A protein surface that mixes hydrocarbon with charge poses a chemical problem: a binder must cover the nonpolar side chains while leaving the charged ones either paired or in water. The site on PhnG, a phosphonate C-P lyase system protein from Bacillaceae, was such a surface, with strands rich in valine and isoleucine beside helices bearing arginine, lysine and acidic residues.

Target sequence: MKRNRRMRILIEGSRDIPKNLAHEIEKNHSLEIIMKPQGALTMIKMRETAKKTLFYLGEVLVTECKVKVSNQVGIGIVTGMEEDLAYQLAVIDAAFKAELSEINEWIPLLEEEEKQMIAAKRLDAAIIQKTKVNFETMDV

Starting binder sequence: GMRFLRSEAEFFEGRDENGNLIYVARVTAFFLNDQGEIEQQIFIYRDPSEQLAEDSAEDAMVALEALK

Co-folded model of the target and the binder:
Amino acid sequence: MKRNRRMRILIEGSRDIPKNLAHEIEKNHSLEIIMKPQGALTMIKMRETAKKTLFYLGEVLVTECKVKVSNQVGIGIVTGMEEDLAYQLAVIDAAFKAELSEINEWIPLLEEEEKQMIAAKRLDAAIIQKTKVNFETMDV
Amino acid sequence: GMRFLRSEAEFFEGRDENGNLIYVARVTAFFLNDQGEIEQQIFIYRDPSEQLAEDSAEDAMVALEALK
Repeated sequence: MKRNRRMRILIEGSRDIPKNLAHEIEKNHSLEIIMKPQGALTMIKMRETAKKTLFYLGEVLVTECKVKVSNQVGIGIVTGMEEDLAYQLAVIDAAFKAELSEINEWIPLLEEEEKQMIAAKRLDAAIIQKTKVNFETMDV
Repeated sequence: GMRFLRSEAEFFEGRDENGNLIYVARVTAFFLNDQGEIEQQIFIYRDPSEQLAEDSAEDAMVALEALK
């Protein structure tokens, strides 16, 4: 399972999954916090001028965490004020990098969650498309 | 509001304050504002490990995609 695929599932899926998986690692392994969960505000303001300076008007808050498990560093990054989730993602990432035996049971669980997420997205897309057609018909 | 459109990552090598090699990942996030203008936000990740800098950029891009 590719790293970006599992991260998407953990961020967009049920919040119980990252919580339960991270808890399993906490119970069975030593864990070192490298960077405790903290907000990182990244805002670069560039003024648009004849010198091609850009002006940034908004910001996106991210929460970042780094942990070490079995000599592997895991990273968790999520938008918003999400200290628990950032920590849980970091723990799970470290577990995957360390190839811990718990992962063998995790992969089928993550694949099932992904199937449910895809099914939910297809239902939402069908509802949105139906609404869009109704608006276009009314305008004509 | 602002609507997330896409993100891009760029990778660089640099030096820290001690002259040691450091890897830098720059993630640029593109948003559409209510006036139809493109706005950018930039996230910078620095690490002595190339893999950890790359992982940070990947994670930032995945987290941003969840805004869609």

The 68-residue minibinder met this site mainly through its helix and third strand. Binder L52, D59 and A63 lay against the target's strands, binder D55, E58 and D59 formed salt bridges with target R3, and binder F43 and Y45 supplied aromatic packing. Each mutant was compared with the incumbent, the best design up to that point. All structures and binding outcomes were computational predictions, not measured in experiments.

## Mutant 1: L67A

L67A was expected to hurt binding. The leucine, at the end of the binder's helix, had rested against target T79. Shortening it may have removed useful packing, but the mutant could not be placed reliably on the target, so the cause stayed uncertain. The starting design remained the incumbent.

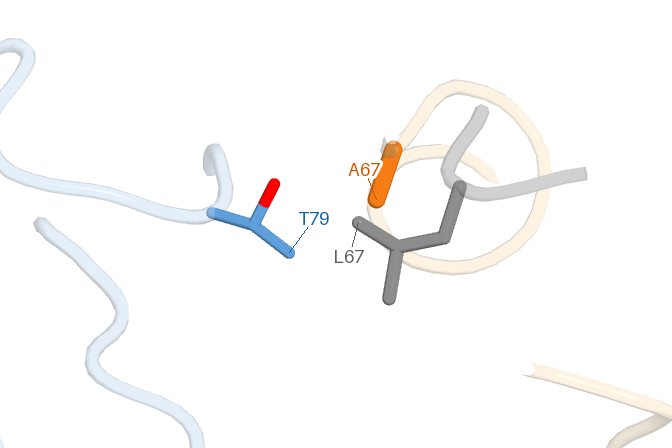
L67A near target T79, with the old side chain in gray, the new one in orange and the target residue in blue. These views use one predicted model apiece and draw its polar contacts as dashes; the discussion ignores those that don't recur across predictions.

## Mutant 2: A60V

A60V was computed to be favorable, and this mutant became the incumbent. Alanine at this helical position had only grazed target I77, whereas valine packed against it, suggesting that the added methyl groups filled a small nonpolar gap. Binder D59 also ceased to lie near the like-charged target D93, which may have contributed.

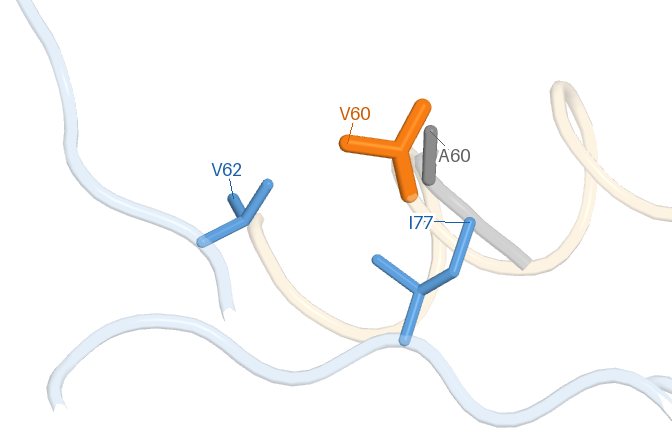
A60V with target V62 and I77.

## Mutant 3: Q40T

Predicted binding hardly changed with Q40T, which was not kept. Glutamine in the binder's third strand had lain against target M46, while threonine found no consistent partner. That packing apparently contributed little.

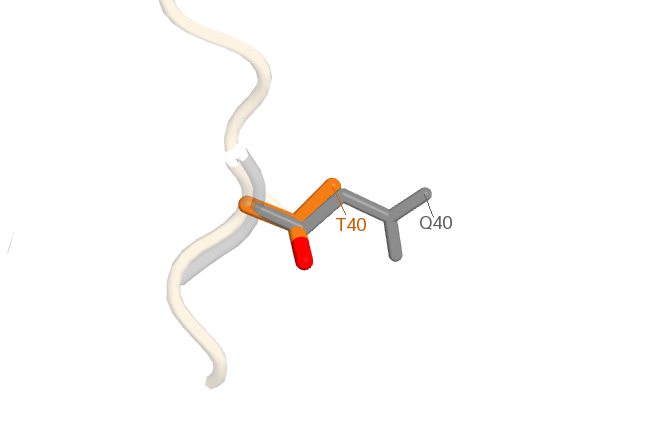
Q40T, with the old binder superimposed on the new pose and no target residue near enough to draw.

## Mutant 4: D55E

D55E was computed to be neutral, so the incumbent stood. The longer acid lost a backbone hydrogen bond to target R3 but kept the salt bridges to target R3 and K97, and it remained near target D93. Preserving this arrangement of charges around the helix probably explained the tolerance.

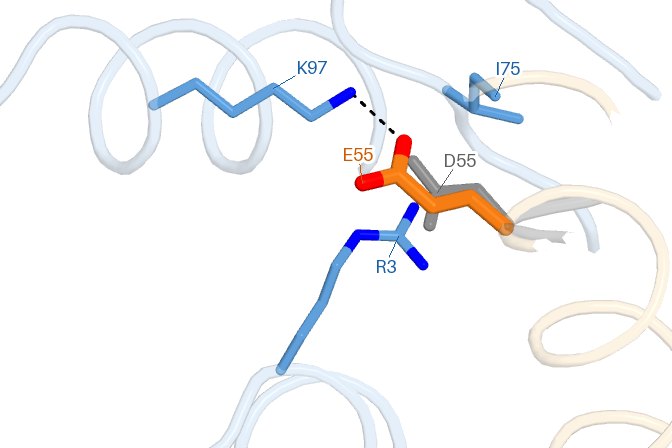
D55E among target R3, I75 and K97.

## Mutant 5: Q40E

The substitution Q40E was expected to help and was carried forward with A60V. Packing against target M46 gave way to a backbone-to-backbone hydrogen bond with target K45, the kind that joins neighboring strands, and the binder shifted on the target. Since this bond did not involve the carboxylate, the benefit may have come indirectly from the new placement.

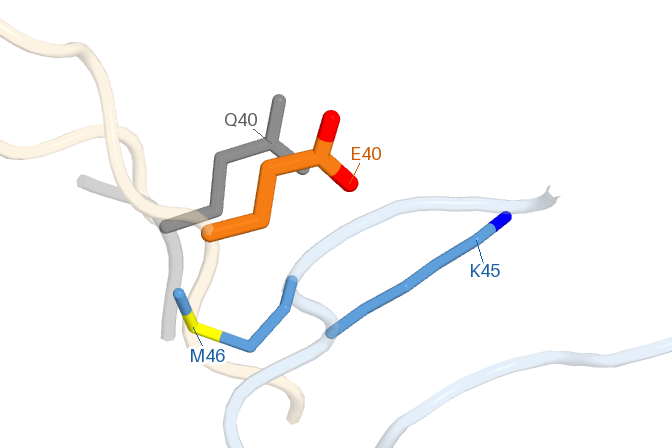
Q40E beside target K45 and M46.

## Mutant 6: M2L

M2L was expected neither to help nor to hurt, and methionine stayed. This binder loop residue exchanged a glancing contact with target E59 for an equally faint one with target V60, so neither side chain seemed to offer much to the interface.

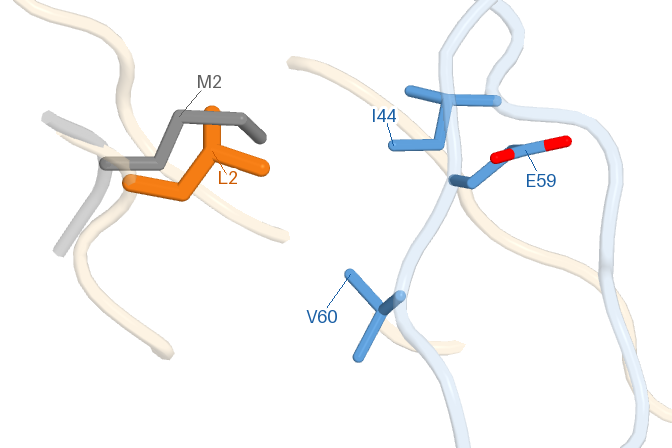
M2L with target I44, E59 and V60.

## Mutant 7: S56K

S56K was computed to be strongly unfavorable and was discarded. The small helical serine had just brushed target I75 and I77. Lysine packed against target E64 and I77 and formed a salt bridge with E64, but binder Y45 lost its packing on I77 and binder D47 lost its salt bridge to target K66. The long side chain appeared to displace interactions worth more than those it added.

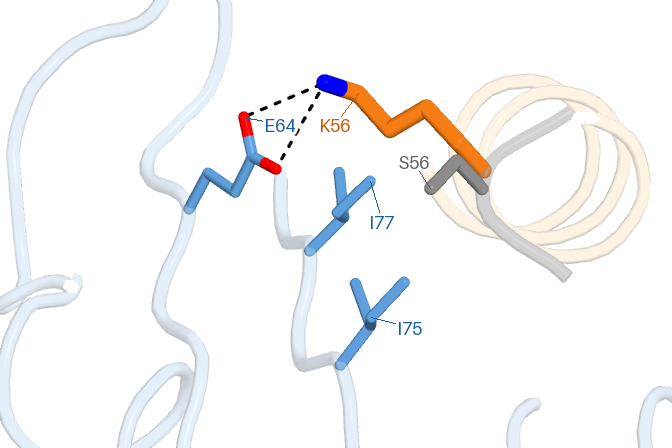
S56K with target E64, I75 and I77.

## Mutant 8: A63K

A63K was expected to hurt badly, and the incumbent was retained. Alanine on the binder's helix had sat against target V78, and the lysine mutant yielded no dependable model of the complex. A long, charged side chain plausibly could not fit where a methyl group met a nonpolar surface.

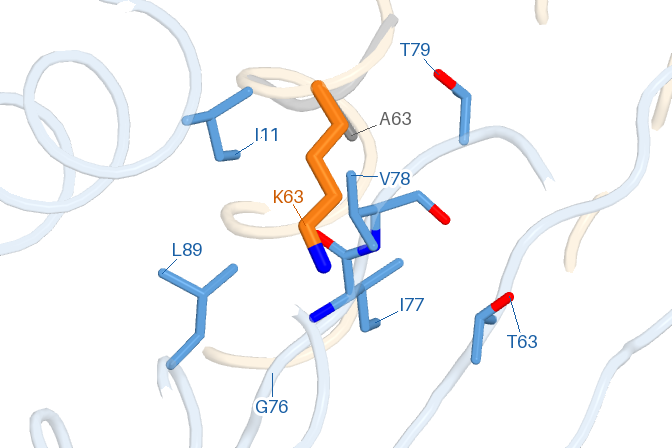
A63K superimposed on the earlier design's pose, with nearby target residues including I11, I77, V78 and T79.

## Mutant 9: M2K

With M2K, computed binding stayed about level, and the substitution was dropped. Methionine had skimmed target E59, and lysine merely skimmed target G58 and E59 without forming a salt bridge. An opposite charge in this loop was apparently too loosely placed to matter.

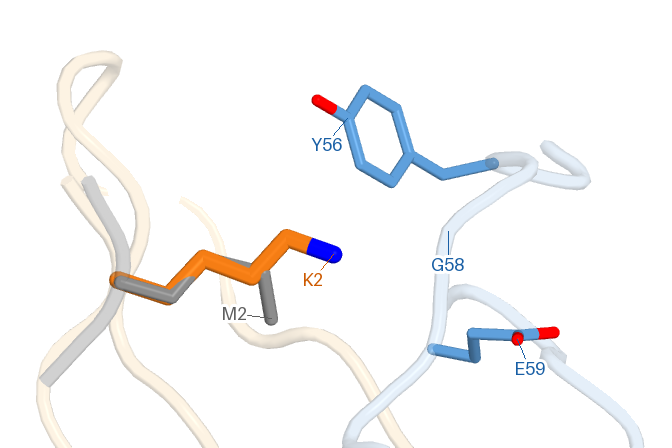
M2K near target Y56, G58 and E59.

## Mutant 10: L52E

A large unfavorable effect was computed for L52E, so leucine was kept. Both side chains packed from the helix onto target V73 and I75, and glutamate added a salt bridge to target K66. The likely cost was stripping water from a carboxylate held against hydrocarbon, a penalty that an ion pair need not repay.

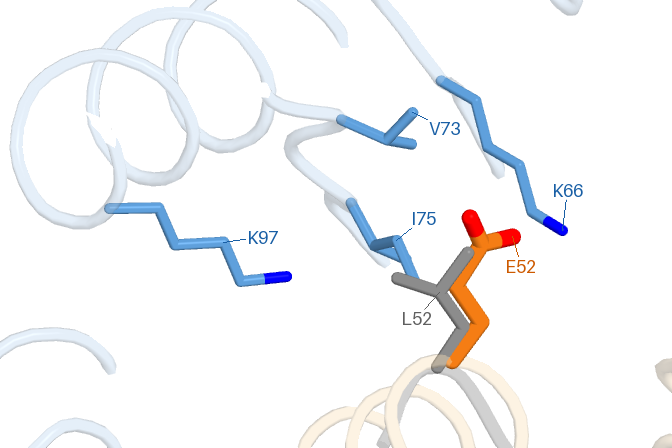
L52E among target K66, V73, I75 and K97.

## Mutant 11: F31R

F31R was expected to hurt and was rejected. Phenylalanine in the binder's second strand had packed against target V60, which arginine scarcely reached. Either the reduced packing or the arrival of a charge beside a nonpolar residue could have been responsible.

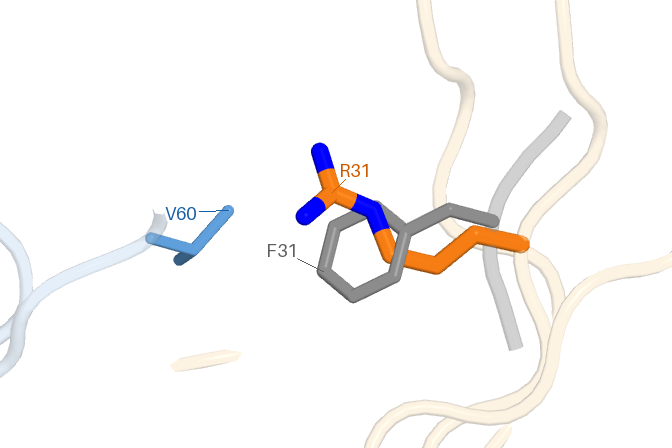
F31R beside target V60.

## Mutant 12: D59S

D59S was computed to be favorable and joined Q40E+A60V in the incumbent. Serine replaced the salt bridge to target R3 with a hydrogen bond and still packed on target I77. Along the helix, binder E58 gained packing against R3, while binder D55 lost its salt bridge to it. A small, neutral hydroxyl may have suited this boundary between arginine and isoleucine because it was easier to bury than an acid.

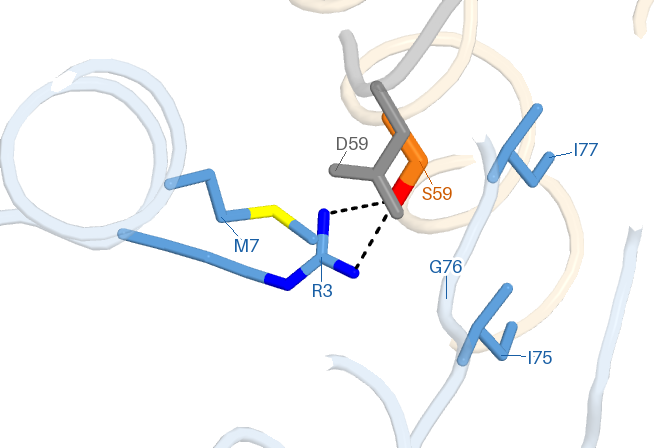
D59S with target R3, M7, I75, G76 and I77.

## Mutant 13: L32E

No appreciable change in binding was predicted for L32E, and it was not adopted. Neither residue at this second-strand position touched the target consistently. Binder E40 gained a salt bridge to target R47, but without evident benefit.

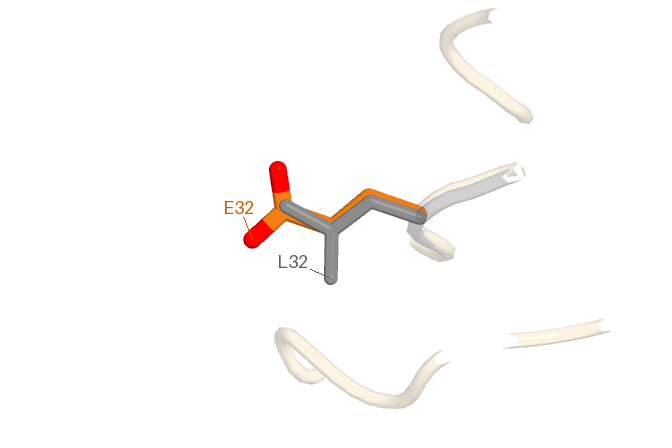
L32E, with no target residue close enough to be shown.

## Mutant 14: F31I

F31I was computed to be neutral, leaving the incumbent in place. By this stage the phenylalanine made only marginal contact with target V60, and isoleucine did likewise. A nonpolar replacement thus seemed better tolerated than arginine, although the two were tested in different incumbents.

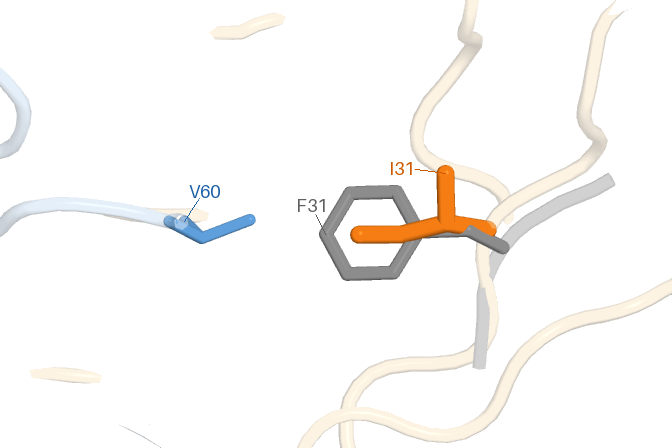
F31I beside target V60.

## Mutant 15: Q41F

Q41F was expected to make little difference and was set aside. Glutamine in the third strand had hydrogen-bonded to target T42 and packed on target I44 and V60. Phenylalanine lost the bond and lay against target I44 and E59, so its broad ring perhaps made up for the missing polar contact.

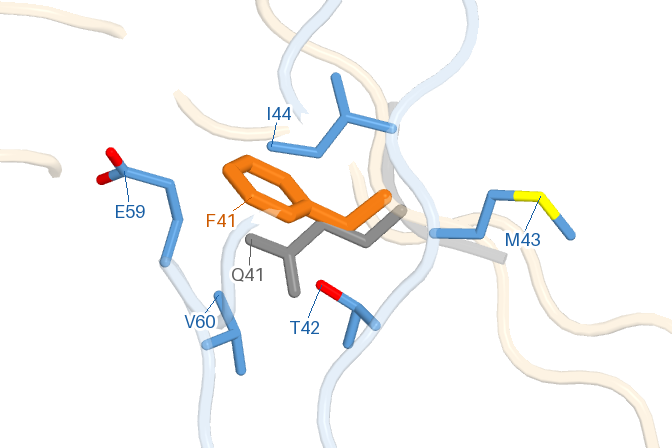
Q41F with target T42, M43, I44, E59 and V60.

## Mutant 16: L52Y

The computed effect of L52Y was negligible, and leucine again stayed. Tyrosine preserved the packing on target V73 but not that on I75. Since glutamate had kept both contacts and fared far worse, an uncharged side chain with ample nonpolar surface seemed more important here than an exact shape.

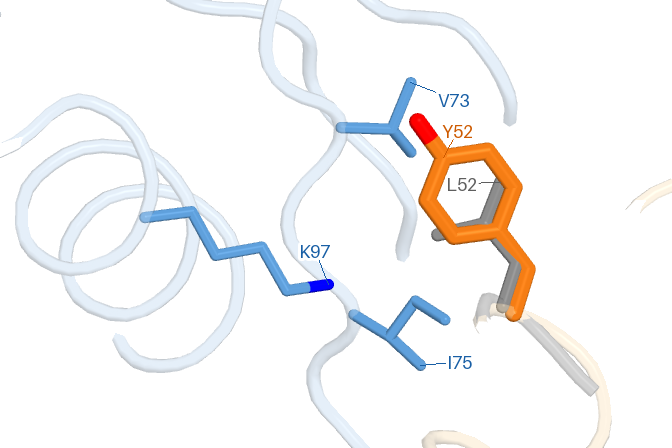
L52Y near target V73, I75 and K97.

## Mutant 17: L67P

L67P left expected binding essentially unchanged and was not retained. Proline packed on target E12 in place of T79, and binder E65 gained a salt bridge to target R8. Proline usually disrupts helices, but there was little to disrupt so near the chain's end. The new contacts may have offered compensation that alanine did not.

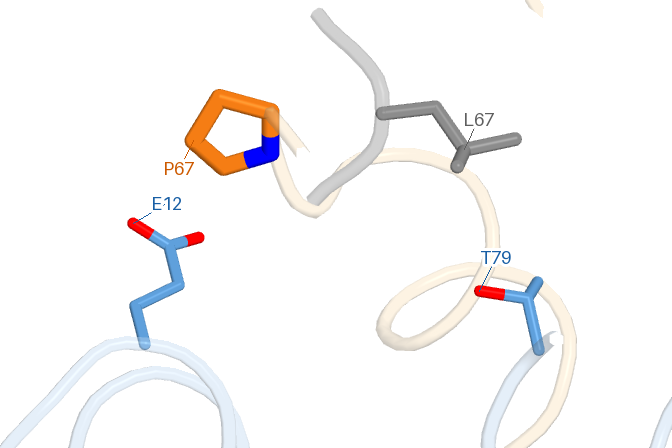
L67P with target E12 and T79.

## Mutant 18: E40T

E40T was computed to be neither favorable nor unfavorable, so glutamate remained. Threonine lost the backbone hydrogen bond with target K45, and binder Q41 no longer packed on target I44. The contacts did not explain this indifference, which cautioned against crediting the earlier gain from Q40E to that bond alone.

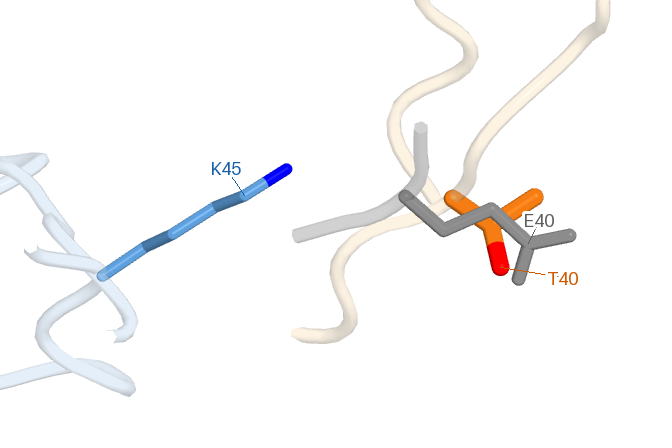
E40T near target K45.

## Mutant 19: A63L

A63L was expected to hurt severely and was rejected. Leucine reached target I77 and T79 as well as alanine's partner V78, but binder F43 lost its packing on target V62, and binder L67 lost its own on target T79. With lysine and leucine both faring so poorly, size was the likely problem: extra bulk may have wedged the helix away from the target.

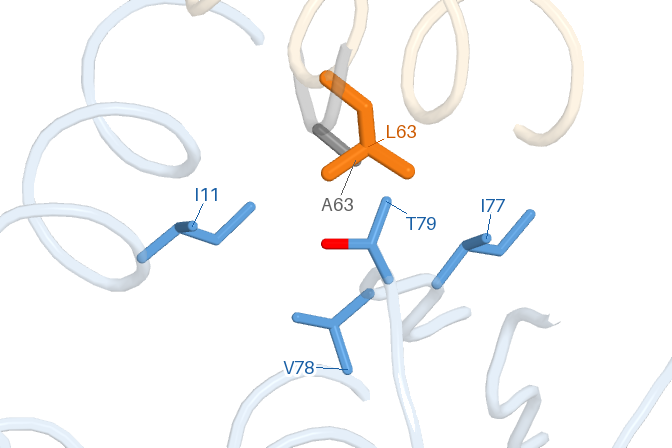
A63L among target I11, I77, V78 and T79.

## What the predictions favored

The best design carried Q40E+D59S+A60V. Its interface was modeled with confidence, and it was computed to be far more favorable than the starting design.

Final binder sequence: GMRFLRSEAEFFEGRDENGNLIYVARVTAFFLNDQGEIEEQIFIYRDPSEQLAEDSAESVMVALEALK

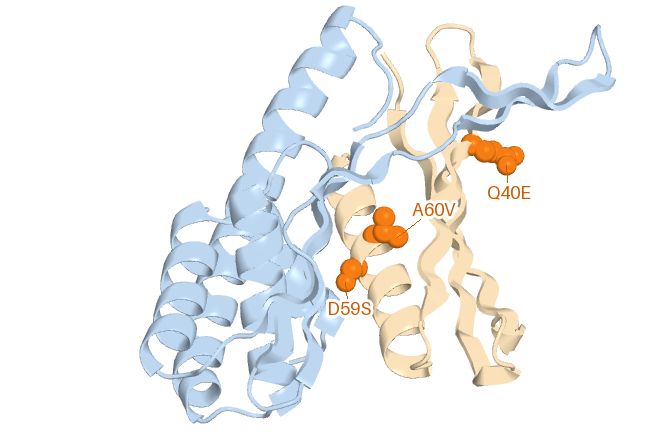
The final complex, with the target in pale blue, the binder in pale orange and the side chains from Q40E+D59S+A60V as orange spheres.

Along the binder's helix, the predictions favored side chains closely matched to the target's nonpolar strands: leucine or tyrosine at 52 against target V73, valine at 60 against target I77, and a small alanine at 63 against target V78. Serine was preferred to lysine at binder position 56, and to aspartate at 59, where it still hydrogen-bonded to target R3. Binder D55 and E58 supplied the flanking salt bridges to target K97 and R3, respectively, while leucine or proline served better than alanine at 67.

The binder's third strand carried the other part of the modeled interface. Its E40 and I42 paired through the backbone with target K45 and M43, its F43 and Y45 covered target V62 and I77, and its D47 formed a salt bridge with target K66. Of these positions only 40 was varied, and glutamate was favored there over glutamine, though not clearly over threonine. Binder positions 2, 32 and 41 tolerated the substitutions tried.

The predictions argued against bulk at binder position 63, lysine at 56, an acid at 52 and arginine at 31. They favored modest changes that improved the fit while preserving the surrounding packing, and a new salt bridge alone was no assurance of better predicted binding.